Client: The target is a DUF4926 domain-containing protein from Acidobacteriota.

Target sequence: MEEIKENDLVALLVDLPEHGLRRGDVGTVIETFSKNEKHPAGYIVEFVTESGSVYTQADITNPAEIMPVRFKREAA

Starting nanobody, numbered sequentially: QLQLVESGGGLVQAGGSLRLSCTASGSADIMGWFRQGPGKEREFVAYINRYGSSIYYADSVKGRFTISRDNAKNTLYLQMNSLKSEDTAVYYCAALSLDDAGEDVWGKGTRVTVSS

Backbone model:
């Protein structure tokens, strides 16, 4: 099961120019939210600068826009 | 097929420094370092995206380790300073491709031993 959860790292698969973000930028999921009448299920993803300060946050409601940054293969 | 080769491991005294390298046979979107200490599970050390704009460290190495990459050479680096005995591990280079559904590729590892 490859479900994305709070505290997971995710990479963008699209540009989000309104946030100054590009495909391949990596952020941390800080909140998941459930589907309701007003919006689909989604994620709040936090992106930080090199110094660790919050750069921006993005609401992601299309799961095709992100991919988990997970390494699954065991080392040889 | 992407291949990763680590180098730079060795024996170093506590408080010392060591720089690991990982040469890739081609370009990769996200690259990172992991390590596995004796009797422990493999743990995350650091990630860096293609642009260097997204860099993440494990709490245990923040302020001591610096990840970087040279895309012209397809090489990933890990500068390790202020080494502690707890940093003793086999260090693995890993890469993810955004285009192949996140398929991961791993190197064979390089051994780092920190002695007191």
């Amino acid at each position: 099961m490859e479900e994305i959860k709070e505290n997971d790292l995710v990479a963008l698969l699209v540009d989000l120019p309104e946030h100054g973000l590009r495909r391949g930028d990596v952020g941390t999921v800080i909140e998941t939210f459930s589907k309701n009448e007003k919006h689909p299920a989604g994620y709040i993803v936090e992106f930080v600068t090199e110094s660790g300060s919050v750069y921006t946050q993005a609401d992601i409601t299309n799961p095709a826009e992100i991919m988990p940054v997970r390494f699954k293969r065991e080392a040889a | 097929q992407l291949q990763l080769v680590e180098s730079g491991g060795g024996l170093v005294q506590a408080g010392g420094s060591l720089r690991l390298s990982c040469t890739a046979s081609g370009s990769a979107d996200i690259m990172g370092w992991f390590r596995q200490g004796p009797g422990k599970e493999r743990e995350f050390v650091a990630y860096i995206n293609r642009y260097g704009s997204s860099i993440y460290y494990a709490d245990s190495v923040k302020g001591r380790f610096t990840i970087s990459r040279d895309n012209a050479k397809n090489t990933l680096y890990l500068q390790m300073n202020s080494l502690k005995s707890e940093d003793t591990a086999v260090y693995y280079c890993a890469a993810l491709s955004l285009d192949d559904a996140g398929e991961d590729v791993w190197g064979k590892g390089t051994r780092v031993t920190v002695s007191s």

Consultant: All structures here, and every verdict on whether a substitution helps, harms or preserves binding, are computed rather than measured.

Client: What do Y51D and L96Y do in the binder?

Consultant: They are predicted to destabilize the complex. Originally, Tyr51 rests against target Arg22 and hydrogen-bonds to the Arg23 backbone, while Leu96 sits among the target's Met67, Val69 and Phe71. Tyrosine may crowd that hydrophobic patch, but the candidate has no reliable pose to show it.

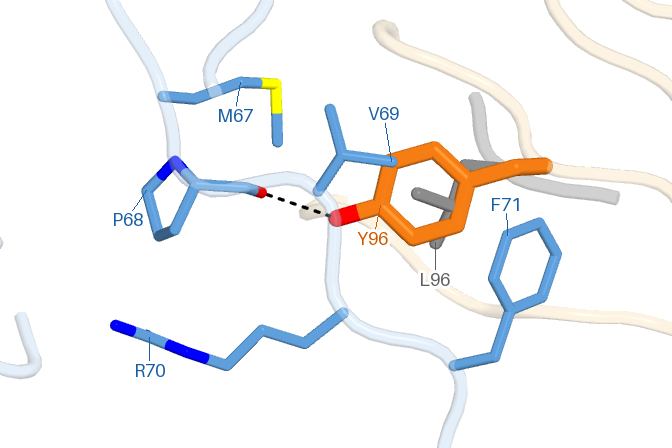
L96Y beside target Met67, Val69 and Phe71, with the old side chain gray, the new one orange and target residues blue. Here and below, any dashes link polar atoms that lie close in one sampled model; the text counts only contacts that most of the models share.

Client: How about Y56G with L98D?

Consultant: This candidate comes out far behind in the prediction. Tyr56 covers target Leu9 and Val26 and hydrogen-bonds to the latter's backbone; Leu98 meets target Leu13, Arg23 and Met67. The new arrangement is uncertain, but removing a ring and replacing leucine with a charge probably sacrifices hydrophobic packing.

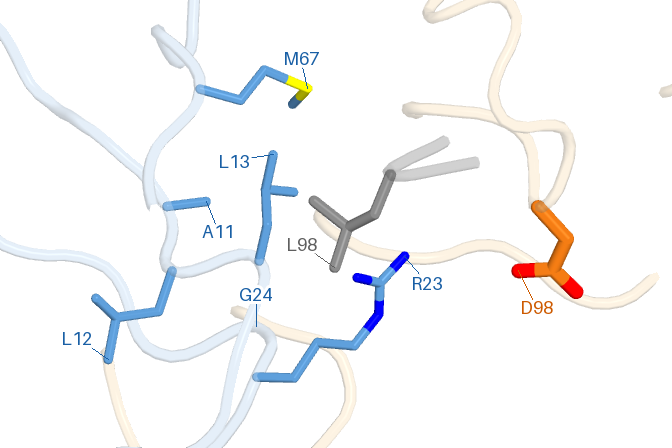
L98D, overlaid on the earlier pose, near target Leu13, Arg23 and Met67.

Client: And G102L with D104E?

Consultant: The prediction puts them behind the starting design. Gly102 only grazes target Met67 and Arg70, whereas Asp104 lies against target Phe71 and hydrogen-bonds to the Lys72 and Arg73 backbone. Glutamate's extra length might spoil those bonds, though the candidate cannot be placed confidently.

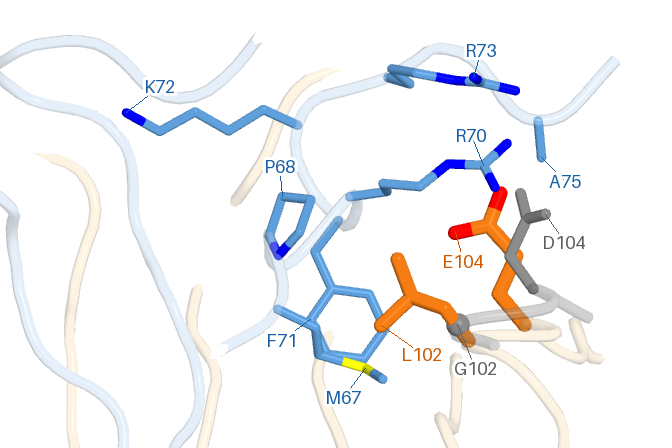
G102L and D104E near target Met67 and Arg70 through Arg73.

Client: What happens with Y51A and S54R?

Consultant: The complex is predicted to be less stable. Alanine lacks the ring that meets target Arg22. Ser54 fits against target Val26 and hydrogen-bonds to its backbone, where arginine may be too large. Without a dependable pose, that remains an inference.

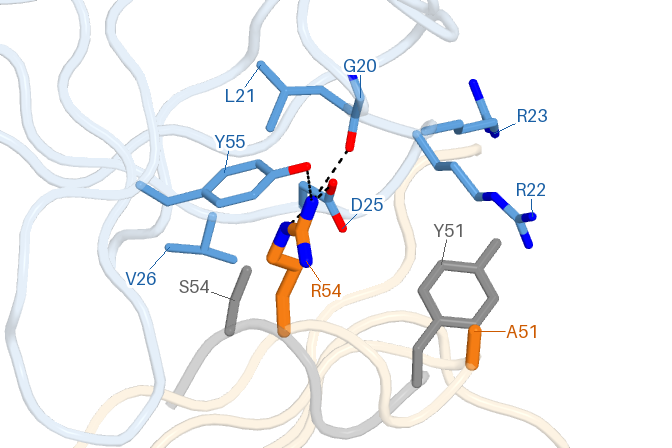
Y51A and S54R near target Arg22, Arg23, Asp25 and Val26.

Client: What about Y56H and G102D?

Consultant: They come out ahead in the prediction, and both enter the current lead. Where glycine offered little, Asp102 forms a salt bridge with target Lys72, and binder Ala101 now reaches target Met67. His56 keeps none of tyrosine's contacts steadily, so the charge pair is the likelier benefit, although neither substitution is tested alone.

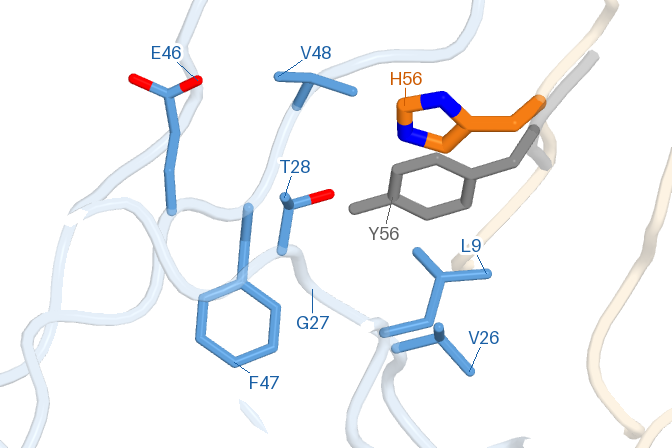
Y56H near target Leu9, Val26 and Gly27.

Client: Where do S53F and D104N leave things?

Consultant: They are predicted to destabilize the complex greatly. In the current lead, Ser53 hydrogen-bonds to target Asp25, and Asp104 rests against target Phe71 and Lys72, bonding to the latter's backbone. Phenylalanine's side chain cannot supply serine's bond, and asparagine removes a negative charge beside a basic target loop. Either may matter, but the candidate's placement is too uncertain to tell.

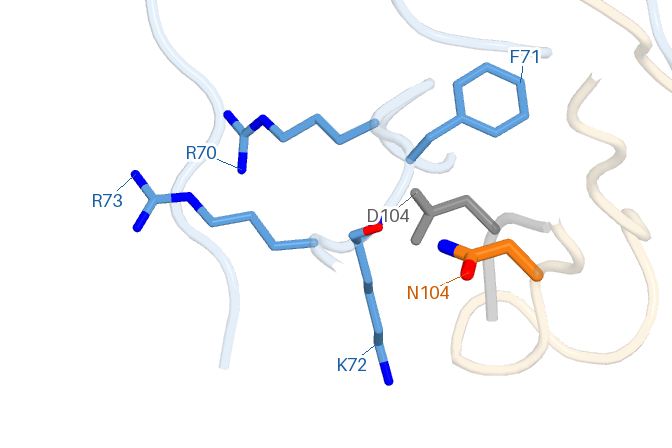
D104N near target Phe71, Lys72 and Arg73.

Client: Suppose H56Y restores the tyrosine, alongside S97D.

Consultant: That candidate falls behind the current lead in the prediction. Tyr56 regains the backbone hydrogen bond to target Val26 and touches Val26 and Val48, while binder residue 97 skims target Met67 either way. These contacts don't explain the loss.

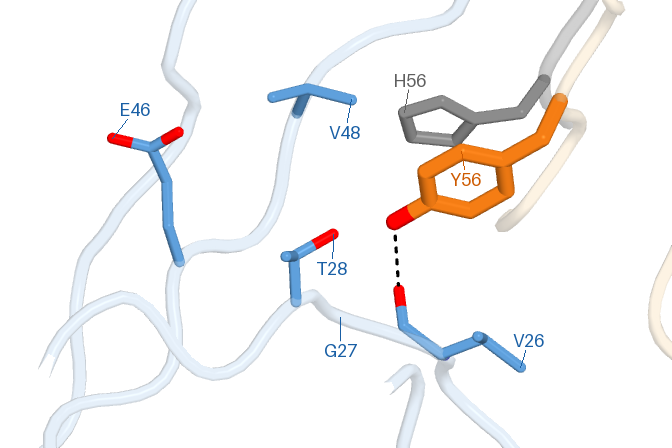
H56Y near target Val26 and Val48.

Client: How do Y51D and E103F fare?

Consultant: They are predicted to destabilize the complex. Binder position 51 trades packing against target Arg22 for a potentially repulsive negative charge near target Asp25. Binder Glu103 has no lasting contact, and its phenylalanine replacement only brushes target Arg73, apparently offering little in return.

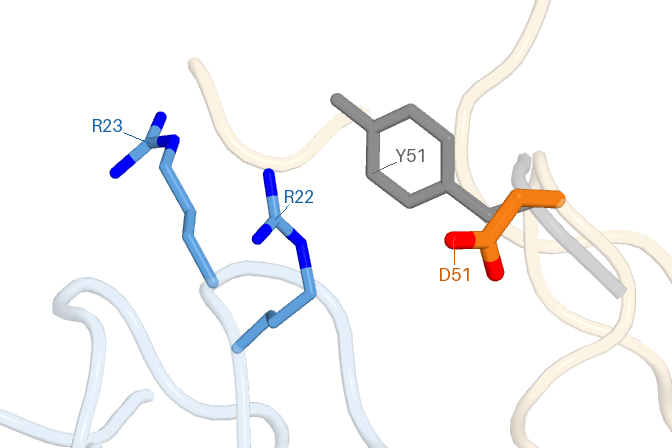
Y51D beside target Arg22 and Arg23.

Client: And S54R with L96V?

Consultant: A large destabilization is predicted, with no trustworthy pose. Arginine again replaces the small serine bonded to target Val26, and valine may be too short to match Leu96's reach to target Val69 and Phe71. Either could contribute.

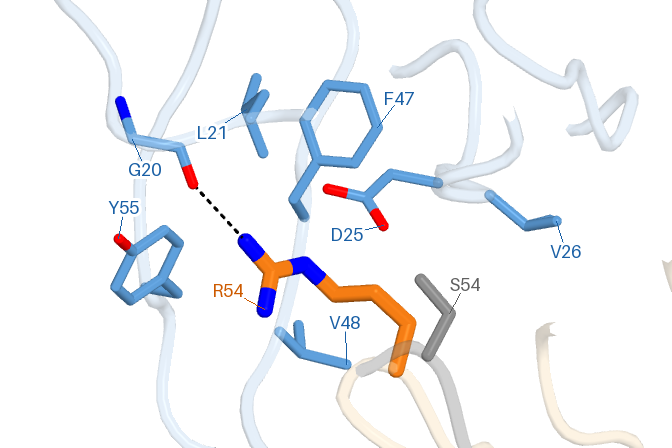
S54R near target Asp25, Val26 and Tyr55.

Client: What of S54L and A95Y?

Consultant: They land far behind in the prediction. Leucine has no hydroxyl to offer target Val26, and tyrosine adds considerable bulk where Ala95 just reaches target Phe71. Crowding is plausible, but the binding geometry is unresolved.

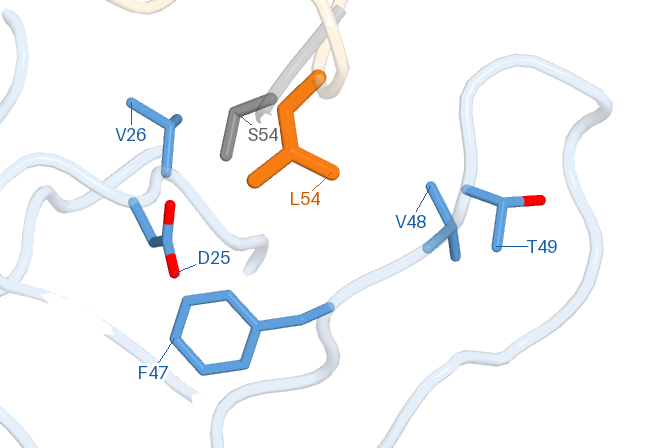
S54L near target Asp25, Val26 and Val48.

Client: What does Y47L do together with Y51D?

Consultant: The pair is predicted to stabilize the complex, and both substitutions join the current lead. Leu47 keeps tyrosine's contacts with target Leu9 and Val26, and binder His56 now settles against both, hydrogen-bonding to the Val26 backbone. Perhaps the smaller leucine makes room for it. Asp51 again sits near the like-charged target Asp25, so it may simply be tolerated.

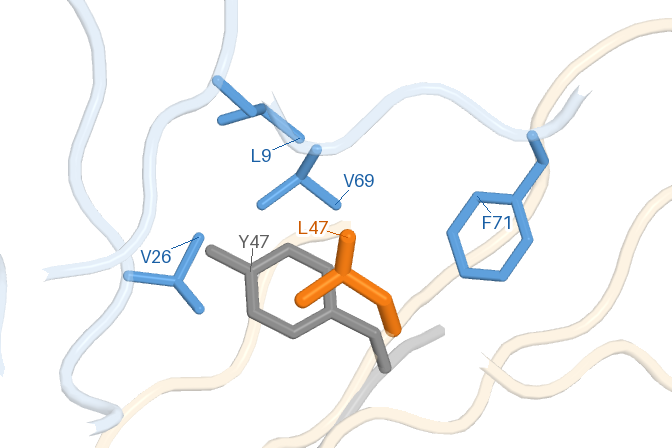
Y47L beside target Leu9 and Val26.

Client: How about N49D and S97K?

Consultant: This candidate comes out far behind in the prediction. Asn49 hydrogen-bonds to target Asp25 and the Gly24 backbone. Aspartate loses both bonds and brings another negative charge toward Asp25. That seems the likelier cause, since binder Lys97, like serine, hardly meets target Met67.

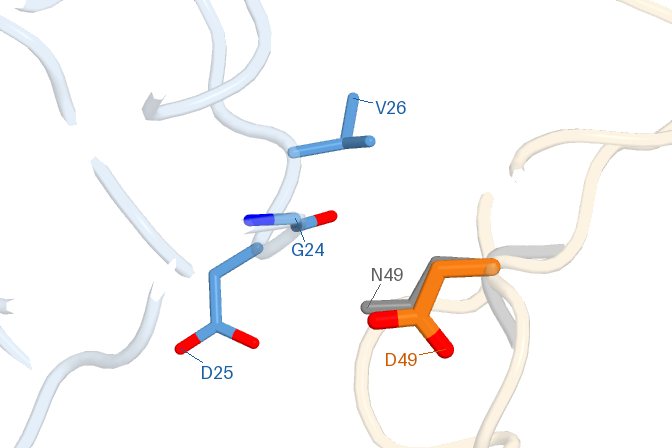
N49D beside target Gly24 and Asp25.

Client: And H56Y with A101V?

Consultant: The prediction is about level, so the current lead stays. Tyr56 keeps histidine's backbone bond and packing at target Leu9 and Val26, exchanging Gly27 for Val48. Val101 adds target Pro68 to alanine's contact with Met67, but binder Leu96 loses Met67. The gains and losses may cancel.

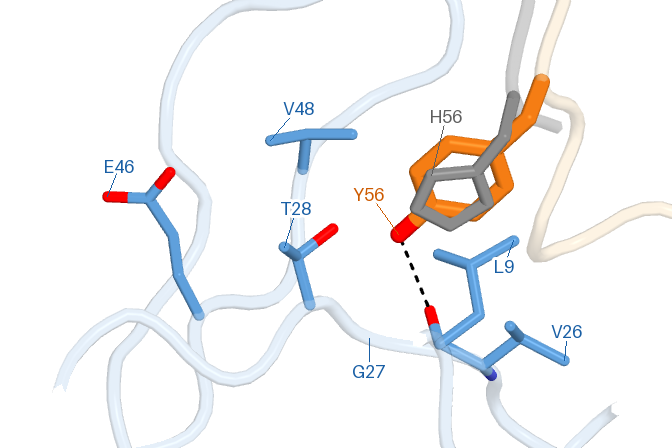
H56Y among target Leu9, Val26, Gly27 and Val48.

Client: What happens with S54W and D104W?

Consultant: They are predicted to destabilize the complex severely. Trp54 touches target Leu9 and Val26 without serine's hydrogen bond, and Trp104 trades aspartate's contacts at target Phe71 and Lys72 for a bond to the Arg70 backbone. The binder shifts, presumably to accommodate the rings. Its Phe44, Leu47 and His56 meet target Phe71, while its Ile30, Ser53 and Ile55 lose target Val26, Asp25 and Glu50, respectively.

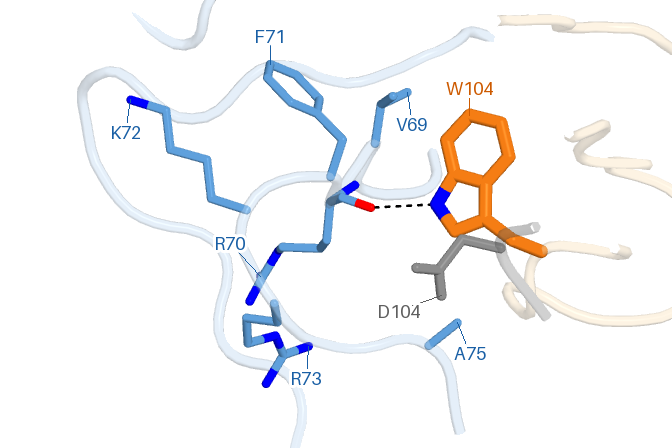
D104W near target Arg70, Phe71 and Lys72.

Client: What about S54K and H56M?

Consultant: The prediction places them far behind the current lead. Both Ser54 and His56 hydrogen-bond to the target's Val26 backbone, and His56 also lies against target Leu9, Val26 and Gly27. Two flexible chains may fail to reproduce that fit, though no convincing pose emerges.

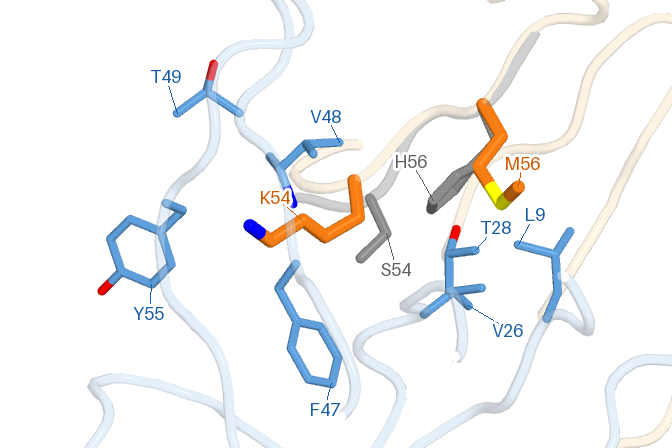
S54K and H56M, overlaid on the earlier pose, near target Leu9, Val26 and Val48.

Client: And S54K with I55H?

Consultant: Strong destabilization is predicted. Lys54 gains a salt bridge to target Asp25 and touches target Tyr55, but gives up serine's hold on Val26. Binder Asn49 and Ser53 also lose their bonds to target Gly24 and Asp25, respectively, while binder His55 keeps isoleucine's contact with target Glu50. The new charge pair apparently cannot repay the disrupted hydrogen bonds.

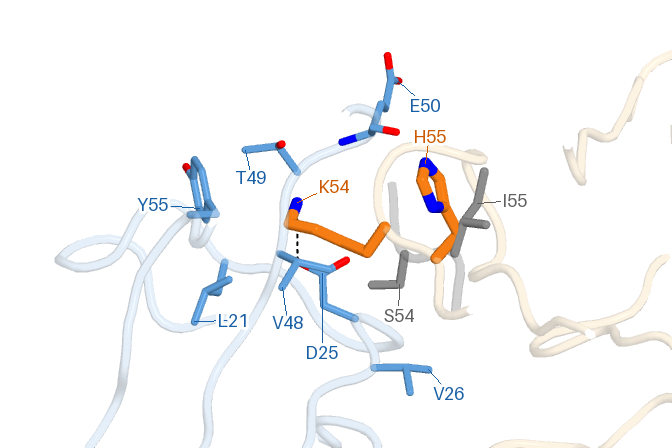
S54K and I55H near target Asp25, Val26, Glu50 and Tyr55.

Client: Which design is best overall?

Consultant: The one carrying Y47L, Y51D, Y56H and G102D. It comes out far ahead of the start in the prediction, with moderate confidence in its modelled interface.

Its sequence: QLQLVESGGGLVQAGGSLRLSCTASGSADIMGWFRQGPGKEREFVALINRDGSSIHYADSVKGRFTISRDNAKNTLYLQMNSLKSEDTAVYYCAALSLDDADEDVWGKGTRVTVSS

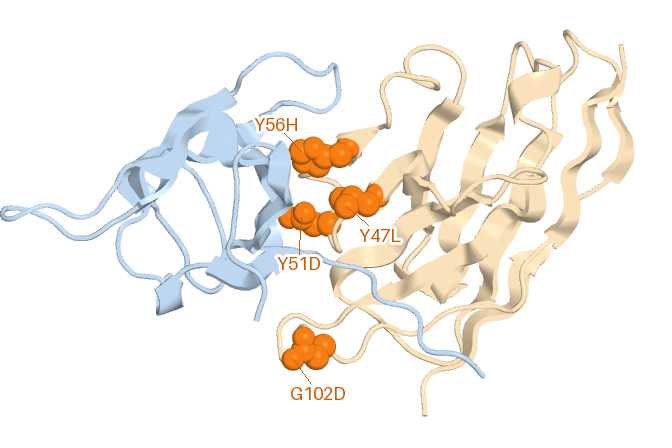
The final complex, with the target pale blue, the binder pale orange and the substituted side chains as orange spheres.

Client: So what does this target want from a binder?

Consultant: The predictions favor compact, neutral hydrogen-bonding residues along target Gly24 to Val26, namely binder Asn49, Ser53 and Ser54. Target Leu9 and Val26 suit binder Leu47 and a hydrogen-bonding ring, histidine or tyrosine, at 56. Hydrophobic binder residues Ile30, Phe34, Ala94, Leu96 and Trp106 cover the target's Met67, Val69 and Phe71 patch, with Leu98 against target Leu13. Acidic side chains suit its basic loops: binder Asp99 pairs with target Arg23 and Asp102 with target Lys72, whose backbone bonds to binder Asp104.

They disfavor candidates with bulky residues at binder position 54, a negative charge at 49 or 98, glycine or methionine at 56, or replacements for Leu96 and Asp104. Because the substitutions come in pairs, individual blame is uncertain, but keeping Ser54 has the most repeated support.